# Designing a minibinder for a lipocalin-like protein

The target is a lipocalin-like protein from Flavobacteriaceae.

Target sequence: MKILGLNFFLGLTMAMAIQSCDNDDDGKGQENDITGQWHLYQRFDGDGIDPVDNGKTLTFTEENNFIDSFLPDCQGTFSMDNDTITIDMPCKDEPIQYVFSFEEMNLILVELPSTCDEGCYDIYKKK

Starting binder sequence: QNQQQNEQQRQEGMRRFLRILMRIIRRLAKRSNAQSRRLLRQIMQMLQRLYRRARDPELRAQILRAMRMIERALRRQQ

Structure prediction before any mutation:
């Protein structure tokens, strides 16, 4: 009498096929990856979401380097876990800590502790 | 008329902010370390400020719910 072991293996296989089927871009799997260039285009400062004219670009490299386009002489490093980005820049007295979220094609950064009395966040779009 | 548009834009910005914070709270609540507790307490302070400024009853209720999520997470992690 054969046990049911063969059948339950087929069930497991079926459950895993859904997510990764639309890999048309070879060597990619970095949607919602922080790596790349992000252009600041909107900010909420407690009064509304406002456009930012000539906003800066933040660059996060695969080698953990951080570049702020407004501070070209102050290249830093970053570290990242599931929820936070910590940026260490030589021109700053203390590291900068963000919590972050990805919304559609945007990166949202919230500095902690807050630098605004009312709470603020910056909205970046991928370049 | 301008006051109504400005208030609507402010409330929309607050709703988006709460949505962002809720995602972050859910992620931090799954962890159990000193950093996640510190961040949750900082987010609690931001939620308290947001609550003082929110006027829409539904938004206020959602902020309170977010605060309760943080309280439960901190209690569980002690």
């Amino acid at each position: 009498m054969k046990i049911l072991g063969l059948n339950f293996f087929l069930g497991l296989t079926m459950a895993m096929a859904i997510q990764s089927c639309d890999n048309d871009d070879d060597g990619k799997g970095q949607e919602n990856d922080i790596t790349g260039q992000w252009h600041l285009y909107q900010r909420f400062d407690g009064d509304g979401i406002d456009p930012v004219d000539n906003g800066k670009t933040l660059t996060f490299t695969e080698e953990n380097n951080f570049i702020d386009s407004f501070l070209p002489d102050c290249q830093g490093t970053f570290s990242m876990d599931n929820d936070t980005i910590t940026i260490d820049m030589p021109c700053k007295d203390e590291p900068i800590q963000y919590v972050f979220s990805f919304e559609e094609m945007n990166l949202i950064l919230v500095e902690l502790p807050s630098t605004c009395d009312e709470g603020c966040y910056d909205i970046y779009k991928k370049k | 008329q301008n006051q109504q548009q400005n208030e609507q834009q402010r409330q929309e910005g607050m709703r988006r902010f709460l949505r962002i914070l809720m995602r972050i709270i859910r992620r931090l609540a799954k962890r159990s370390n000193a950093q996640s507790r510190r961040l949750l307490r900082q987010i609690m302070q931001m939620l308290q400020r947001l609550y003082r400024r929110a006027r829409d009853p539904e938004l206020r209720a959602q902020i309170l719910r977010a605060m309760r999520m943080i309280e439960r997470a901190l209690r569980r992690q002690q």

Every structure here, and every gain, loss or lack of change in binding, is a computed estimate rather than a measurement.

## Round 1

What happens with I to A at position 24, in the binder's first helix?

Result: The design is predicted to bind better and becomes the parent sequence. Alanine keeps the contact with target V99, while binder I20 and M46 gain contacts with target S101 and S114, respectively. A smaller side chain may let the helices settle closer.

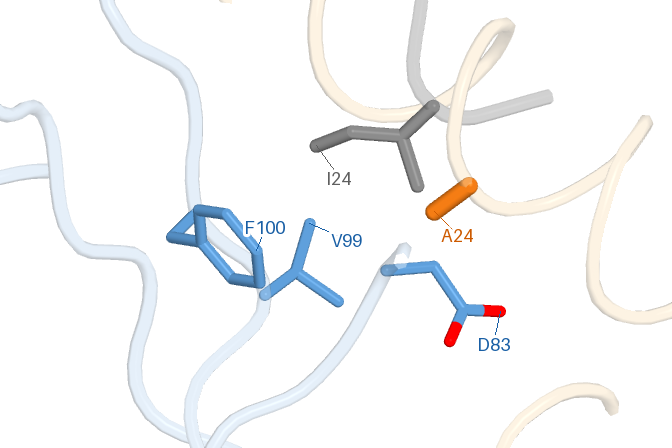
I to A at position 24, with the old side chain gray, the new one orange, and target D83, V99 and F100 blue. The close-ups each come from a single predicted structure, whose polar contacts are dashed; the text goes by what most predictions agree on, which may be fewer bonds.

## Round 2

How does the binder respond to I to K at position 20, in the same helix?

Result: The modelled interaction gets far weaker, and I20 stays. Isoleucine rests against target S101 and I108, whereas the lysine variant cannot be placed reliably on the target. This partly nonpolar strand surface probably accommodates a charge poorly.

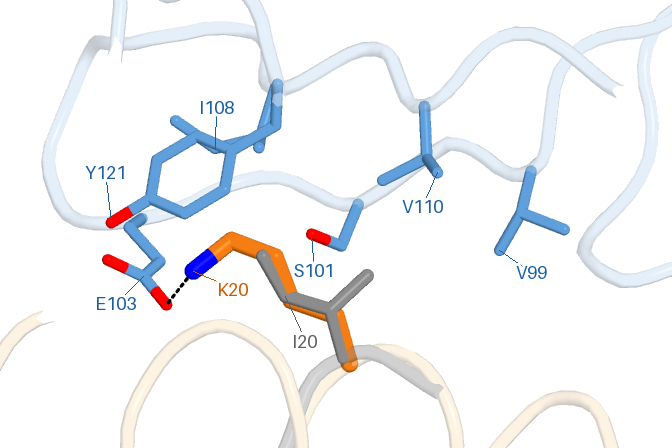
I to K at position 20, with target S101, I108 and V110.

## Round 3

What follows from Q to R at position 35, in the second helix?

Result: The modelled interaction gets stronger, and R35 is carried forward. Glutamine hydrogen-bonds only to target Q97. Arginine keeps that bond, adds others to target T84 and T86, and forms a salt bridge with target D81. Its long reach and multiple hydrogen-bond donors seem to suit this polar patch.

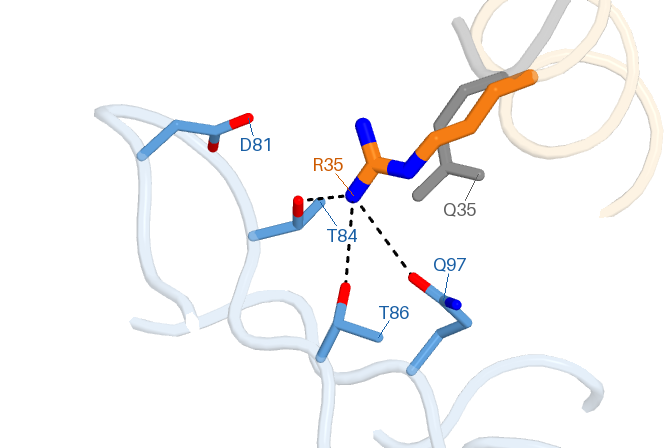
Q to R at position 35, with target D81, T84, T86 and Q97.

## Round 4

What is the effect of R to Y at position 16 with R to K at position 49, one in each helix?

Result: This pair is predicted to bind worse and is dropped. Binder R16 forms a salt bridge with target E103 and touches I108 and Y121; tyrosine retains only Y121. Binder K49 lies against target D117, which arginine only grazes. The lost contacts suggest position 16 is responsible, though this round cannot separate the substitutions.

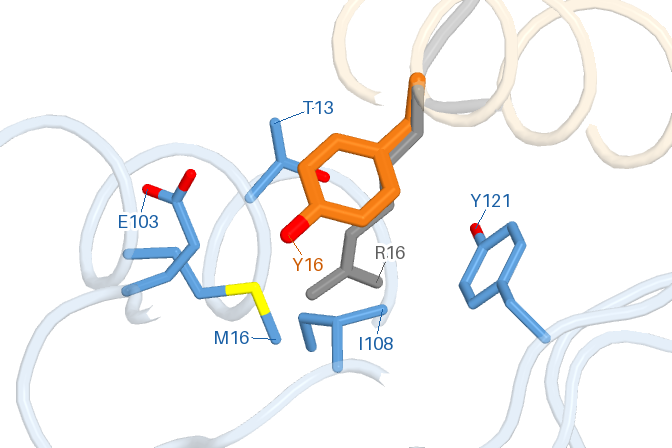
R to Y at position 16, with the old binder overlaid on the new pose beside target E103, I108 and Y121.

## Round 5

What does R to K at position 49 do alone?

Result: Predicted binding is essentially unchanged, so the parent sequence keeps R49. Either side chain merely brushes the target loop at C116 and D117. This points to the tyrosine as the likely cause of the loss in round 4.

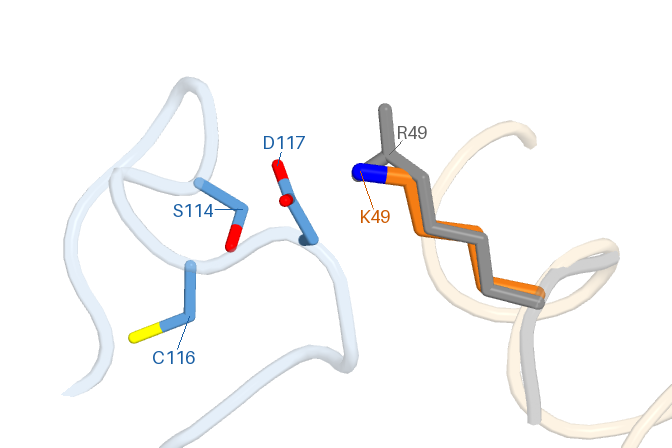
R to K at position 49, with target S114, C116 and D117.

## Round 6

How does R to G at position 27, late in the first helix, fare?

Result: The variant is predicted to bind better, and G27 is kept. Arginine touches target N82 and D83 and hydrogen-bonds to the N82 backbone, while glycine hardly reaches D83. Binder R49 gains a contact with target E118, but other interactions disappear, so the contacts do not explain the improvement.

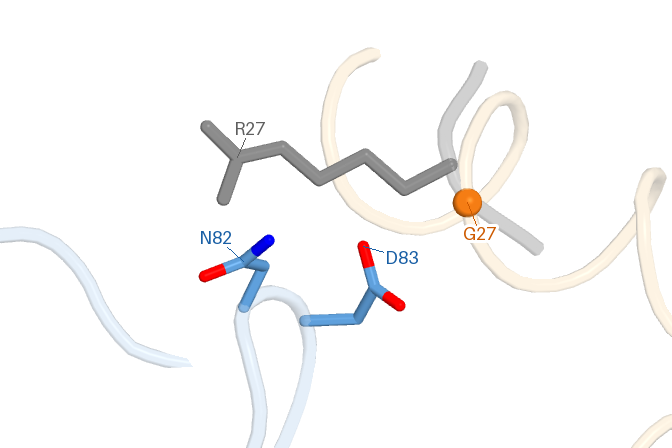
R to G at position 27, with target N82 and D83.

## Round 7

What comes of R to L at position 16 in the first helix plus R to K at position 53 in the second?

Result: The modelled interaction gets stronger, and both enter the parent sequence. Binder L16 still touches target E103, I108 and Y121, although the salt bridge is gone. Binder K53 preserves arginine's contacts with target G46 and E118 and its salt bridge to D47. Leucine may suit the nonpolar surfaces of target I108 and Y121, but neither substitution is tested alone.

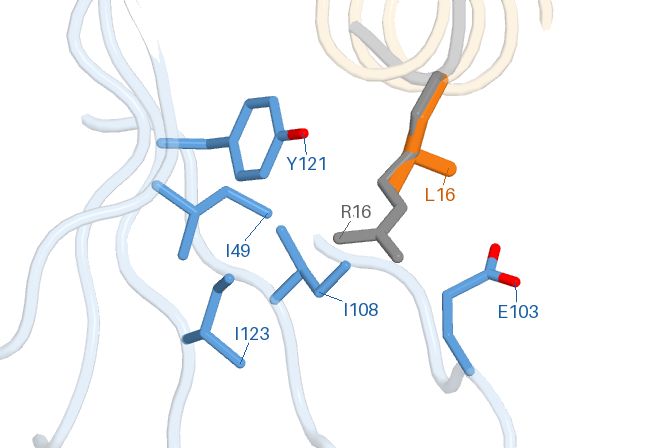
R to L at position 16, with target E103, I108 and Y121.

## Round 8

What if the first helix takes F to M at position 17 and L to K at position 21?

Result: The design is predicted to bind far worse, and neither is retained. No dependable bound arrangement emerges. In the parent sequence, F17 nestles among target F44, V110, G119, C120 and Y121, and binder L21 skims target V110. Losing the aromatic ring, adding a charge beside a hydrophobic patch, or both could be responsible.

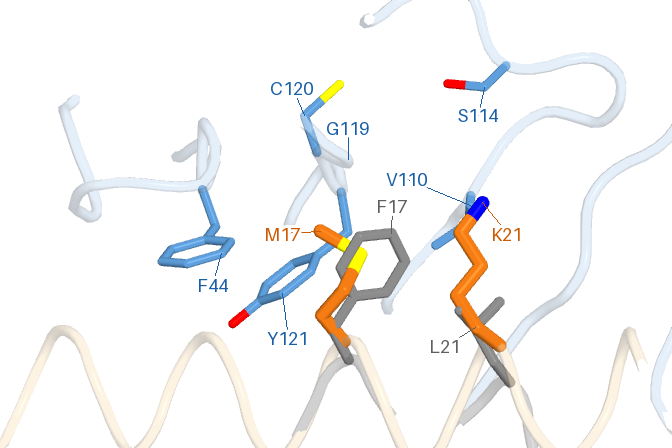
F to M at position 17 and L to K at position 21, with target F44, V110 and Y121.

## Round 9

How do R to K at position 35 and K to A at position 53, both in the second helix, affect the design?

Result: The modelled interaction gets weaker, so the parent sequence stands. Binder K35 hydrogen-bonds to target T86 but misses T84 and Q97. Binder A53 touches target E118 but loses G46 and the salt bridge with D47. Both sites give up polar interactions, and either may contribute.

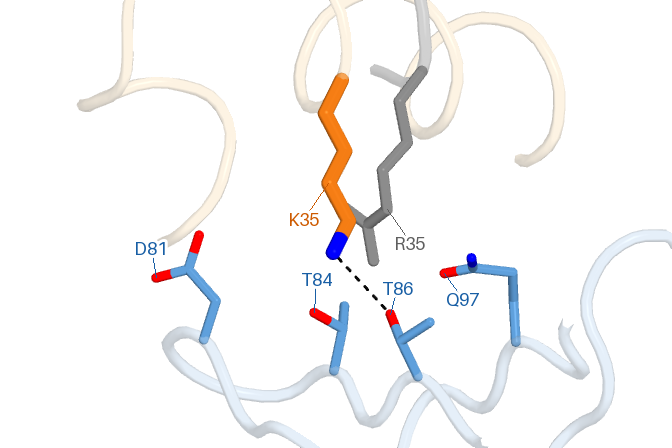
R to K at position 35, with target D81, T84, T86 and Q97.

## Round 10

What happens with R to M at position 10, in the first helix, alongside K to Q at position 53?

Result: Predicted binding is far worse, and both are discarded. Binder M10 keeps target G46 but loses D47, while binder Q53 retains only target E118. Removing two positive charges beside these acidic loops is a plausible cause, though each one's share is unknown.

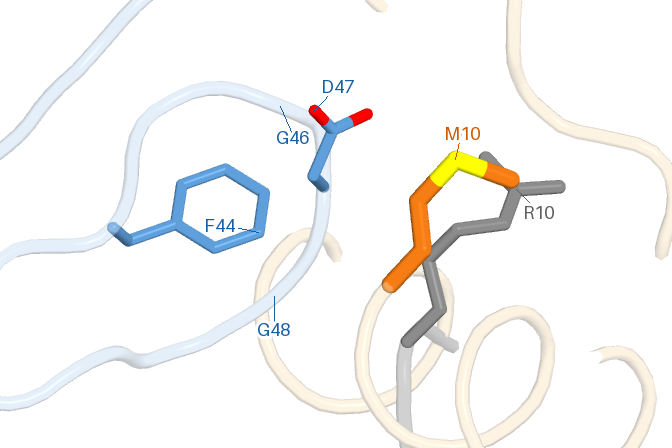
R to M at position 10, with target G46, D47 and G48.

## Round 11

What is the effect of Q to E at position 9, in the first helix?

Result: The modelled interaction stays about the same, and Q9 remains. Neither residue makes a lasting contact with the target, which probably explains why the added charge matters little.

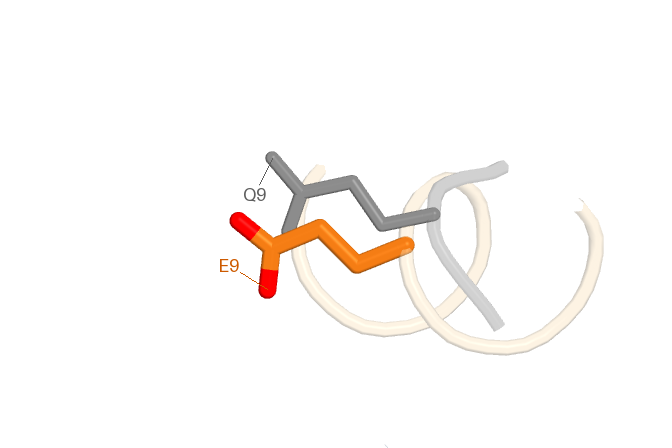
Q to E at position 9, with no target residue close enough to draw.

## Round 12

How does the binder respond to L to E at position 21, in the first helix?

Result: It is predicted to bind worse, so L21 stays. Leucine grazes target V110, and glutamate grazes both V99 and V110. Nearby contacts shift, with binder M14 losing target F44 and binder L16 losing target I108. A carboxylate may be costly beside these valines even with little direct contact.

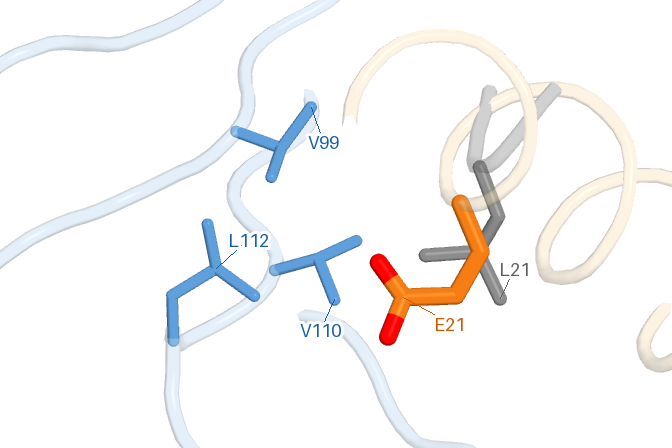
L to E at position 21, with target V99, V110 and L112.

## Round 13

What follows from G to V at position 13 in the first helix and R to K at position 31 in the loop?

Result: The modelled interaction gets much weaker, and the pair is set aside. Binder V13 reaches target F44, I49 and Y121 but loses glycine's backbone hydrogen bond to Y121. Binder K31 keeps the salt bridge to target D81 and adds one to D83. Binder M14, L16 and F17 each lose a contact, suggesting that branched valine displaces the helix, although its effect is not isolated.

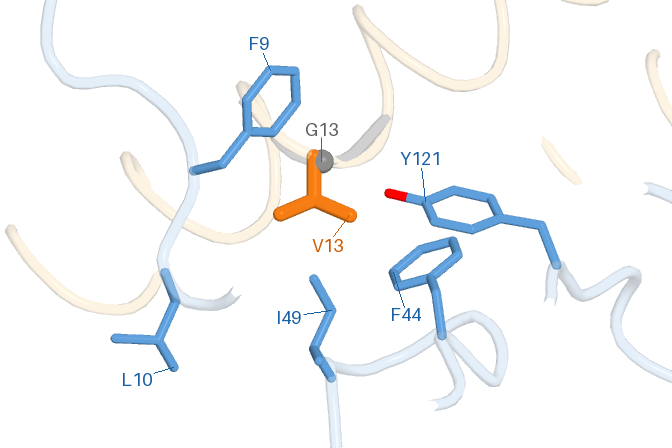
G to V at position 13, with the old binder overlaid on the new pose beside target F44, I49 and Y121.

## Round 14

What comes of A to D at position 24 in the first helix with M to L at position 46 in the second?

Result: This variant is predicted to bind far worse, leaving the parent sequence intact. Binder D24 adds a hydrogen bond to target T84 but sets a charge against nonpolar target V99. Binder L46 keeps target S114 while losing methionine's contacts with V110 and L112. Shielding aspartate from water may be the larger penalty, but the two effects are not separated.

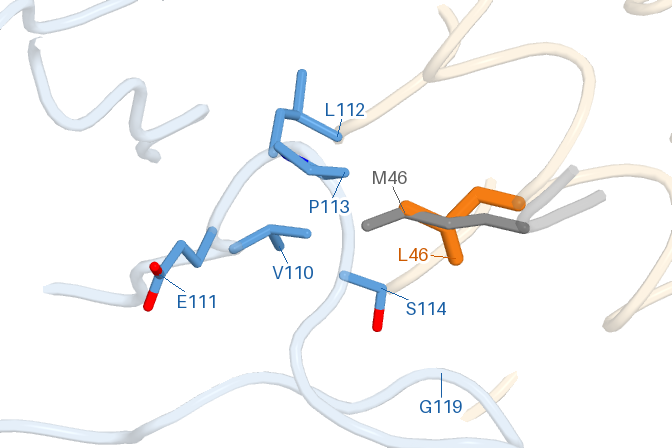
M to L at position 46, with target V110, L112 and S114.

## Round 15

How does F to Y at position 17, in the first helix, fare?

Result: The modelled interaction gets weaker, and F17 is retained. Tyrosine still meets target V110, G119, C120 and Y121, but both it and binder M14 lose target F44. The extra hydroxyl probably fits poorly in this largely nonpolar site.

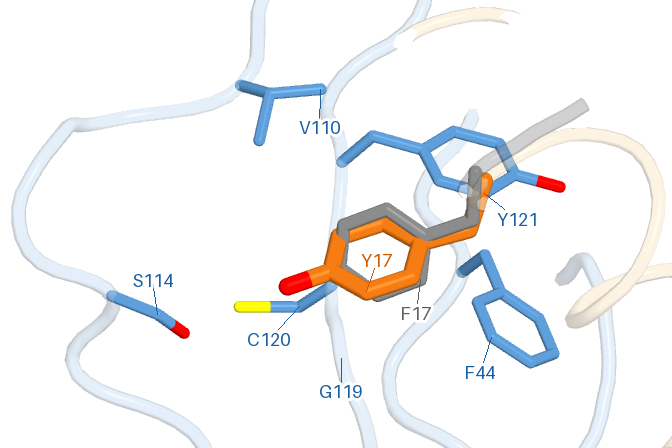
F to Y at position 17, with target F44, V110 and Y121.

## Round 16

What if G to A at position 13 in the first helix accompanies M to I at position 46 in the second?

Result: The design is predicted to bind better, and both are carried forward. Binder A13 gains target F44 and I49 while preserving the backbone hydrogen bond to Y121 that valine loses. Binder I46, like leucine, keeps only target S114. The contacts suggest that alanine's methyl group fills a small gap, but the gain can only be assigned to the pair.

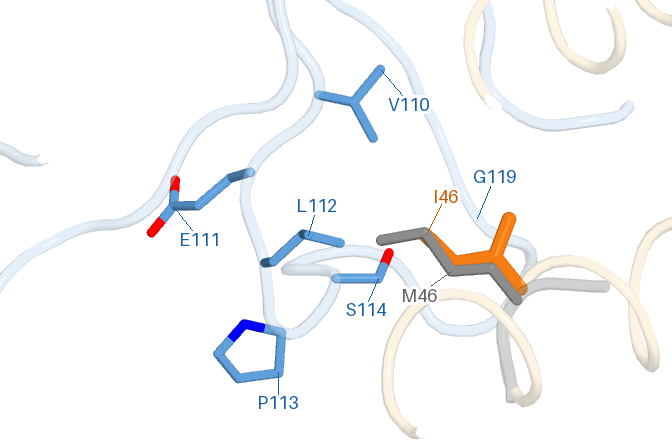
M to I at position 46, with target V110, L112 and S114.

## Round 17

What does K to A at position 30, at the end of the first helix, do?

Result: Predicted binding holds roughly steady, and the parent sequence keeps K30. Neither side chain consistently touches the target, so there is apparently little to gain or lose.

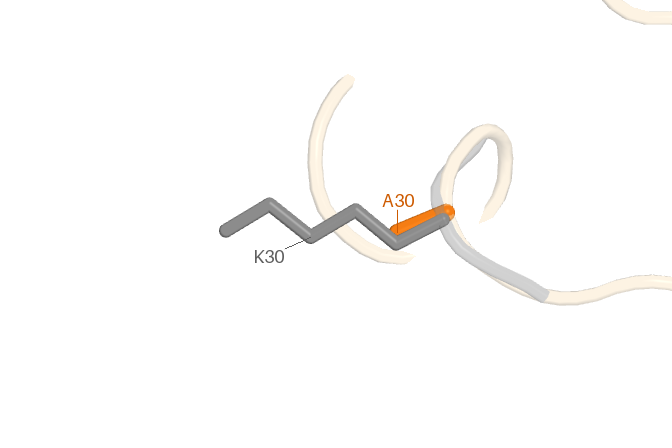
K to A at position 30, with no target residue close enough to draw.

## The resulting design

The best design comes from round 16 and is predicted to bind far better than the start. Its substitutions give A13, L16, A24, G27, R35, I46 and K53.

Final binder sequence: QNQQQNEQQRQEAMRLFLRILMRAIRGLAKRSNARSRRLLRQIMQILQRLYRKARDPELRAQILRAMRMIERALRRQQ

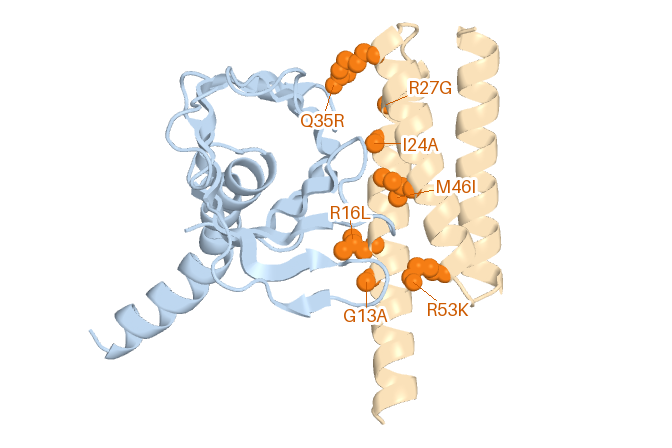
The whole final complex, with the target pale blue, the binder pale orange and side chains that differ from the start as orange spheres.

## What this target wants from a binder

The predictions favor a nonpolar face on the binder's first helix: F17 among target F44, V110 and Y121, with binder L16 and I20 against target I108. They favor small residues at binder positions 13, 24 and 27, with position 13 keeping its backbone hydrogen bond to target Y121.

Around that face, the favored designs carry positive side chains. Binder R35 bonds to target T84, T86 and Q97, and binder R10 and K53 meet the target's D47 loop. Binder R19 and R31 pair with target E103 and D81, respectively.

The predictions disfavor lysine at binder position 20, glutamate at 21 and tyrosine at 17. Paired substitutions also argue, less conclusively, against valine at 13, tyrosine at 16, aspartate at 24, and removing the positive charges at 10 and 53.